Mutating a nanobody against a bacterial CENP-V/GFA domain-containing protein

The starting design is a 121-residue nanobody that holds a bacterial CENP-V/GFA domain-containing protein mainly through its three CDR loops. All structures and outcomes here come from computation, with no experiment to confirm them.

Target: MALLTHRGSCHCGAVRFEVDADLEAGTLRCNCSICRKTRAWLALVPADRFRLLAGEEMLADYRFGPGRIRHRFCRSCGVRPFGMSTDGRSVAVQITCLDDLSPEQLAALPIVYVDGANDRFDRPPALTSWL

Starting nanobody: QVQLVESGGGLVQAGGSLRLSCTASGYTDSIVAMAWYRQAPGKERELVAAISNLGNTNYADSVKGRFTISRDNTKNTVSLQMDSLKPEDTAVYYCNAMTVDLRRLRYYNFWGQGTQVTVSS

Here is the predicted structure of the unmutated complex.
């Protein structure tokens, strides 16, 4: 149960960041419309735990619906390494964009599955094997 | 919002068993995981066991094979079966429920008041 600094990037390396997170406290997968397409696997952190180190000029935003989330993606390689709440207080970091985790460490992370497609969080989606 | 009530603590001799129970009430349809933590005197609160809304479990290394977490989603109840208890398991045990608000990209944690477990040698 320790807050550790992780470094992450998009695929081409133009976007680079750090985040302080306790990943053993939980990670999240969701089946909502954007999450199924991005294959989202997220750590949610307060914004003061997140630091963009490079590539602000390469980031574009995608918003939809009520526009509450800025989905930030690299315009060069298309990878979305993180999203931000529009109030700027929270960041959702894509776990697979963290560069300091081995496959064994990734496989050991605790995952919470949510049925965001139906706004139900007290029960898993009916199907999770593809998430 | 979410209220948690623990039960089942007490005094037991080493090698014995206890079963803790925790019932959630309030806005329980946003709970994505429930867990047991413990805090011994002079130590930090540590995770003992967690169970997700899918039923996936996670245990601290110190309790694997001895403790079993289970969840009854129809009653919003999580239980911790503690077997082969050791004096080092002595602690206050806390029930935890985690909710998520994806509109704000935030987790919220709710805690019970704790139940004492004492294992005598």
């Amino acid at each position: 149960m320790a807050l550790l600094t992780h470094r992450g990037s998009c695929h081409c390396g133009a976007v680079r960041f750090e985040v302080d997170a306790d990943l053993e406290a939980g990670t999240l997968r969701c089946n909502c419309s954007i999450c199924r397409k991005t294959r989202a696997w997220l750590a949610l952190v307060p914004a003061d735990r997140f630091r963009l180190l490079a590539g602000e000029e390469m980031l574009a935003d995608y918003r939809f619906g009520p526009g509450r989330i800025r989905h930030r993606f690299c315009r060069s390689c298309g990878v979305r390494p993180f999203g931000m709440s529009t109030d700027g207080r929270s960041v959702a970091v894509q776990i697979t964009c963290l560069d300091d985790l081995s496959p064994e460490q990734l496989a050991a992370l605790p995952i919470v599955y949510v049925d965001g497609a139906n706004d139900r969080f007290d029960r898993p989606p009916a199907l999770t094997s593809w998430l | 919002q979410v209220q948690l009530v623990e039960s089942g603590g007490g005094l037991v001799q080493a090698g014995g068993s206890l079963r803790l129970s925790c019932t959630a009430s309030g806005y329980t349809d946003s709970i994505v995981a429930m867990a047991w933590y413990r805090q011994a005197p002079g130590k930090e609160r540590e995770l003992v066991a967690a169970i997700s809304n899918l039923g996936n479990t996670n245990y601290a290394d110190s309790v694997k094979g001895r403790f079993t977490i289970s969840r009854d989603n129809t009653k919003n109840t999580v239980s911790l079966q503690m077997d082969s208890l050791k004096p080092e398991d002595t602690a206050v045990y806390y029930c935890n429920a985690m909710t998520v608000d994806l509109r704000r990209l935030r987790y919220y944690n709710f805690w019970g008041q704790g139940t004492q477990v004492t294992v005598s040698s």

Numbering is sequential along each chain, with no antibody scheme applied. In CDR1, the binder's D29 forms a backbone hydrogen bond with target D122, while V32 rests against target V112 and F121. In CDR2, N53 hydrogen bonds to the target backbone at Y113 and F121, and L54 lies beside Y113 and P124. CDR3 sets V100 and L102 against target L28 and F121, L105 among L44, I69, M84 and A92, and Y107 against L44. Each candidate is built on the incumbent, the best design so far.

If N53R/L102V is introduced, binding is predicted to weaken. The candidate has no reliable pose, so explanations rest on the old contacts. Arginine is much longer than the asparagine that bonds to the target backbone, and it brings positive charge near target R123. Valine may fall short of target L28, C30 and F121. Either could be responsible.

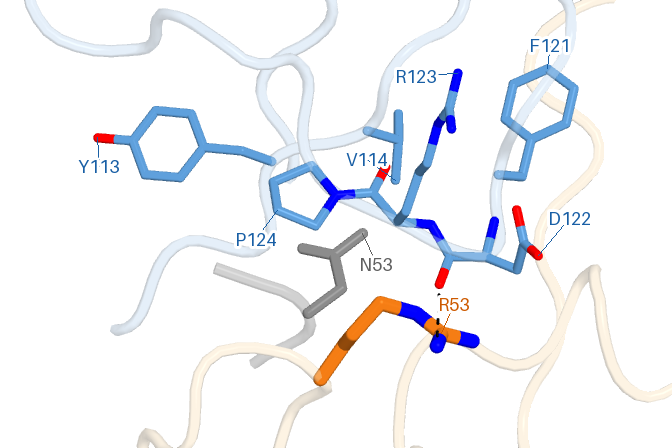
N53R near target Y113, F121 and R123, with the old side chain gray, the new one orange and target residues blue. Here and below, any dashes link polar atoms that lie close in one sampled model; some don't hold up in repeat predictions, and the text doesn't count them.

Versus the incumbent, N53R/R106A is predicted to bind worse, again without a dependable pose. The binder's R106 only grazes target L44 and S90 at this stage. The shared N53R is a natural suspect, though it is never tried alone.

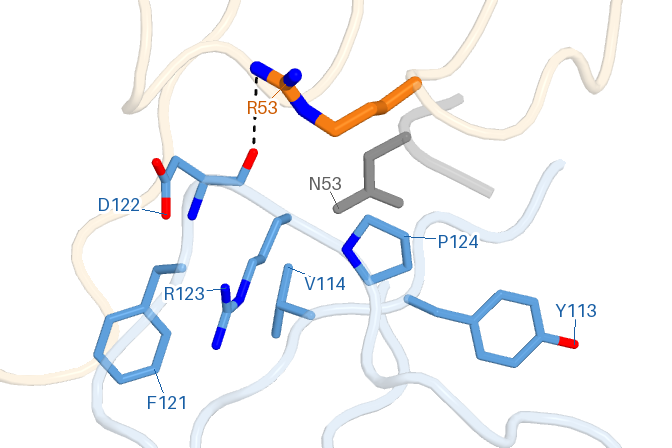
N53R among target Y113, F121, D122 and R123.

The L102F/Y107H complex is modelled as less tight than the incumbent's, and its placement is uncertain. Phenylalanine may crowd the space between target L28, C30 and F121, while histidine offers target L44 a smaller, more polar ring.

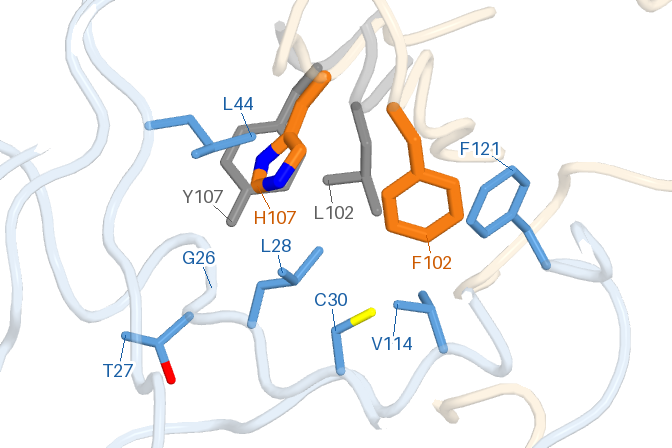
L102F/Y107H laid onto the earlier design's pose, near target L28, C30, L44 and F121.

With D29S/M98L, binding is expected to improve. S29 keeps the backbone bond to target D122 and adds one to F121, and the backbone of binder I31 now bonds to D122 too. Removing an acid from beside an acidic target residue plausibly lets CDR1 settle closer. In CDR3, M98 only brushes target V112 and L98 has no lasting contact, although an indirect contribution is possible. Both mutations carry forward.

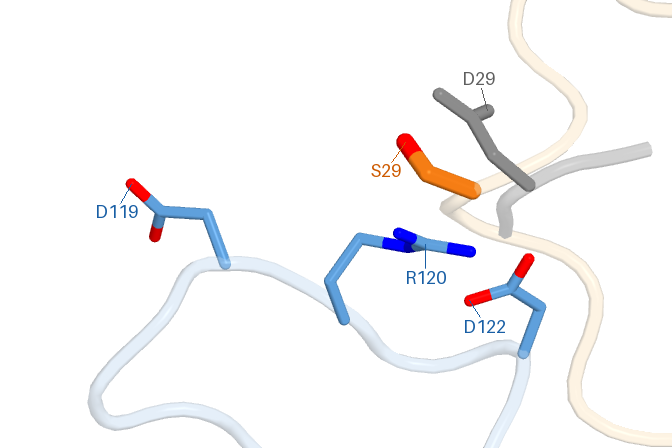
D29S beside target D119, R120 and D122.

T28G/Y107T is predicted to bind worse than the new incumbent. T107 still reaches target L44, but G28 gives up a faint contact with D122, and the recently gained backbone bonds from binder S29 and I31 disappear. Glycine may loosen CDR1, though the smaller residue at 107 could also matter.

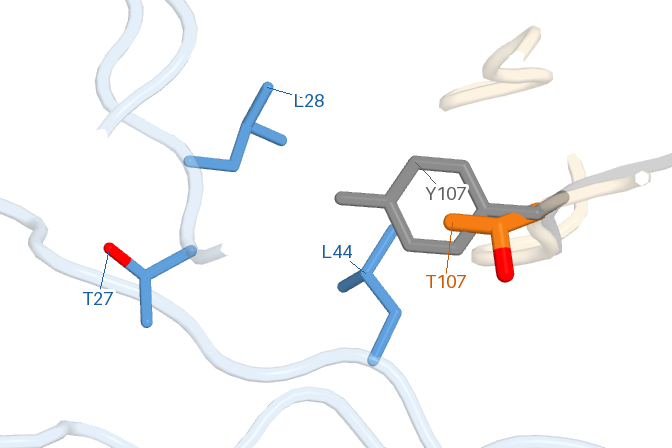
Y107T near target T27, L28 and L44.

The complex with R106L alone is computed to be less tight. Leucine removes a positive charge from near target R89 and leans against S90, both of which look helpful, but binder L102 loses target C30. The contacts leave the result largely unexplained.

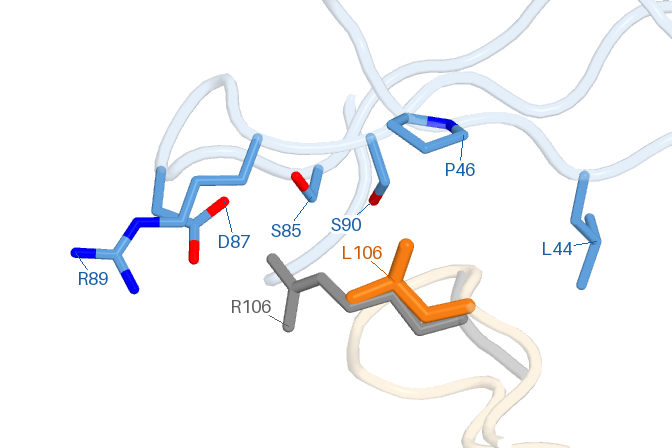
R106L near target D87, R89 and S90.

If N53D/Y107F is introduced, predicted binding weakens greatly, and no trustworthy pose emerges. Aspartate has asparagine's shape but cannot donate side-chain hydrogen bonds to backbone carbonyls, and it puts negative charge near target D122. That is a plausible cause, but the hydroxyl at binder position 107 is lost at the same time.

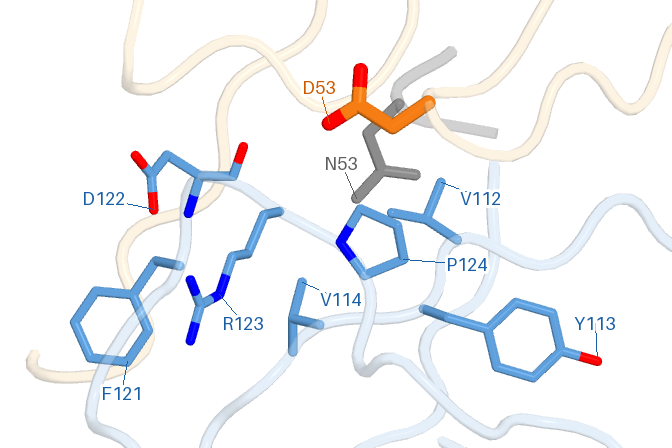
N53D near target Y113, F121, D122 and R123.

Against the incumbent, I31F/L54F is expected to bind worse. F54 keeps target P124 but trades Y113 for T128. F31 merely skims target D122, and the backbone bonds from binder positions 29 and 31 are gone. The added bulk at either site may push CDR1 out of register.

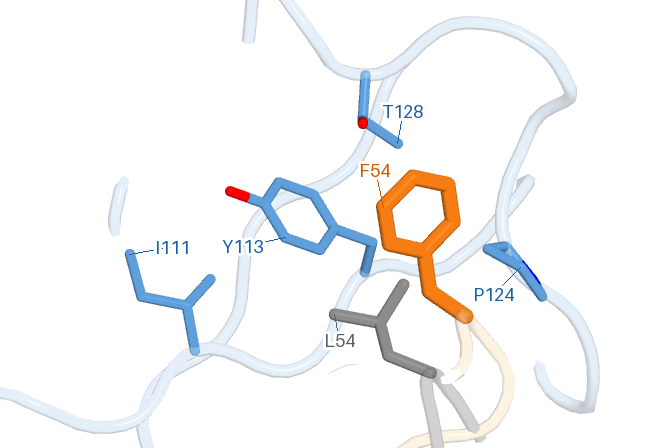
L54F near target I111, Y113, P124 and T128.

The S29D/S30G complex is modelled as far less tight. Aspartate returns close to the like charge of target D122, and the CDR1 backbone bonds are lost. This supports the idea that an acid is unwelcome at 29, although glycine at the lightly contacting position 30 may add harmful flexibility.

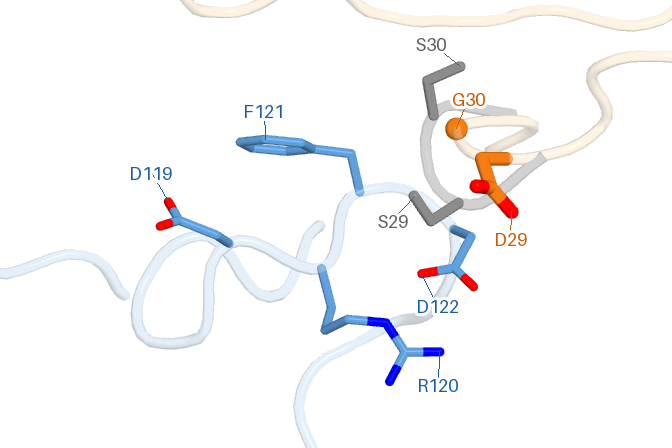
S29D/S30G beside target R120, F121 and D122.

Introducing V32L improves predicted binding. L32 keeps target F121 and lets go of V112, while binder Y107 takes over the contact with target L28 from L102. The longer side chain may fill this hydrophobic area better, though the contacts show more reshuffling than gain. V32L joins the incumbent.

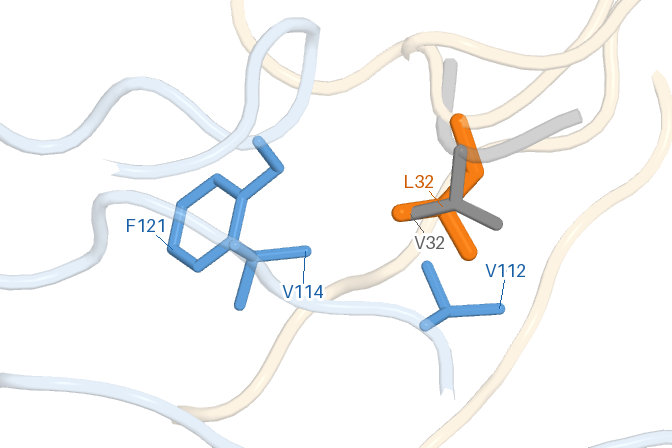
V32L near target V112, V114 and F121.

Y107G is predicted to bind far worse than that incumbent, with no convincing pose. The tyrosine now covers target L28 and L44, and glycine removes this cover while making CDR3 more flexible. As a lone mutation, it shows directly that the prediction depends on this position.

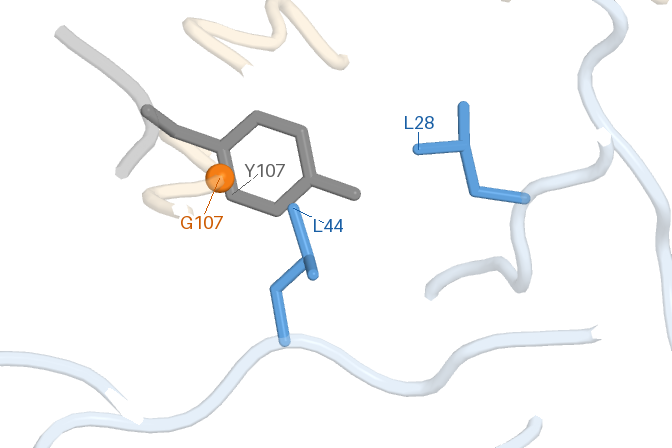
Y107G beside target L28 and L44.

The S52N/L105Y complex is computed to be tighter than the incumbent's. Y105 retains leucine's contacts with target L44, I69, M84 and A92, exchanges V91 for G83, and hydrogen bonds to R80 and, through the backbone, to S90. Tyrosine seems suited to a hydrophobic pocket with a polar partner in reach. In CDR2, N52 lightly meets target V112, where serine had no regular contact. The credit cannot be divided, and both mutations carry forward.

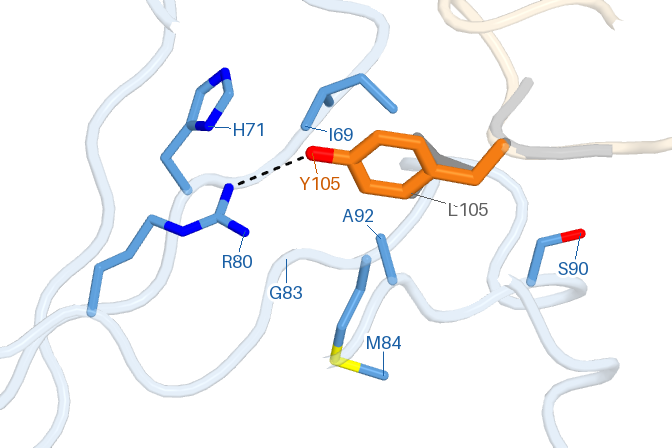
L105Y among target I69, R80, G83, M84, S90 and A92.

With V100L/R106L, binding is expected to weaken sharply. In this incumbent, R106 forms a salt bridge with target D87 and a hydrogen bond with S90, and leucine can replace neither. L100 reaches target L28, but binder L32 and Y107 both lose it, suggesting that the larger residue displaces its neighbors.

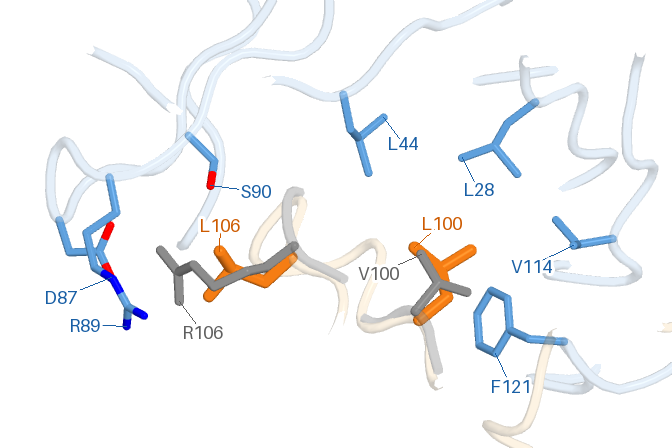
R106L/V100L near target L28, D87, S90 and F121.

Versus the incumbent, V100L/Y107F is predicted to bind far worse, and the nanobody shifts on the target. L100 leaves target F121. F107 keeps L28 and L44 and spreads onto G26, T27 and V112, but binder S29 loses its backbone bonds. Extra hydrophobic contact apparently cannot make up for the displacement. Both mutations also occur in other poor candidates, so neither can be singled out.

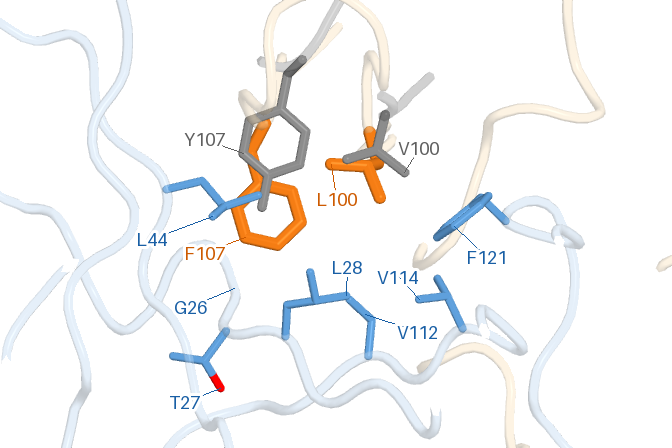
Y107F/V100L near target T27, L28, L44, V112 and F121.

The A33L/Y105L complex is modelled as about as tight as the incumbent's. Binder position 33 has no consistent target contact either way. L105 loses the bond to target R80 but occupies much the same pocket and keeps the backbone bond to S90. So the R80 bond looks dispensable, unless A33L compensates, and the earlier gain may owe something to N52. The incumbent stays.

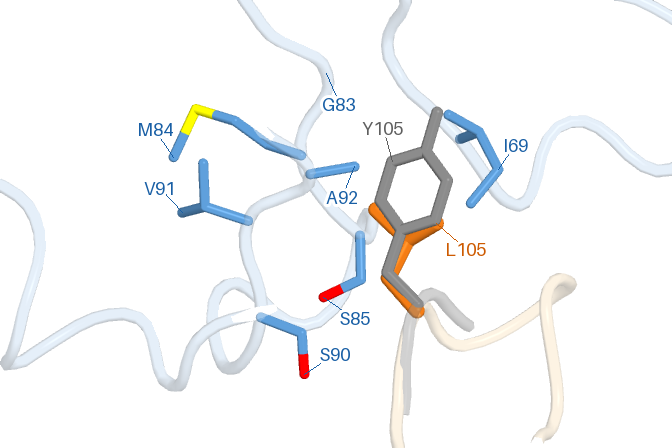
Y105L among target I69, M84, S90, V91 and A92.

The best design overall is D29S/V32L/S52N/M98L/L105Y. It is predicted to bind far better than the start, with moderate confidence in the modelled interface.

Final nanobody: QVQLVESGGGLVQAGGSLRLSCTASGYTSSILAMAWYRQAPGKERELVAAINNLGNTNYADSVKGRFTISRDNTKNTVSLQMDSLKPEDTAVYYCNALTVDLRRYRYYNFWGQGTQVTVSS

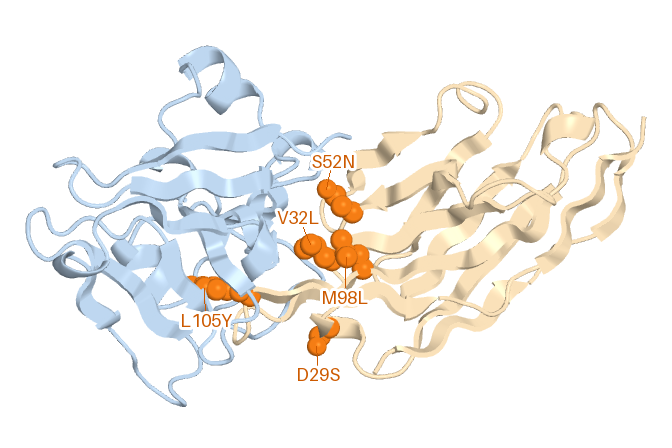
The whole final complex, with the target pale blue, the binder pale orange and side chains that differ from the start as orange spheres.

For this target, the predictions favor a CDR1 that pairs with the backbone of target F121 and D122, with a small neutral residue at binder position 29. They favor keeping the binder's N53 as a neutral hydrogen-bonding partner for the backbone of Y113 and F121, with L54 next to it. The hydrophobic surface around target L28, L44, V112 and F121 is best matched by leucine at binder positions 32 and 102, a compact valine at 100 and tyrosine at 107. The pocket by target I69, M84 and A92 appears to accept tyrosine or leucine at 105, while arginine at 106 can reach target D87 and S90.

The clearest things to avoid are stripping the side chain from 107 and putting leucine at 106. On evidence from paired mutations only, the predictions also disfavor an acid at 29, either charge at 53, glycine at 28 or 30, and extra bulk at 31, 54, 100 or 102.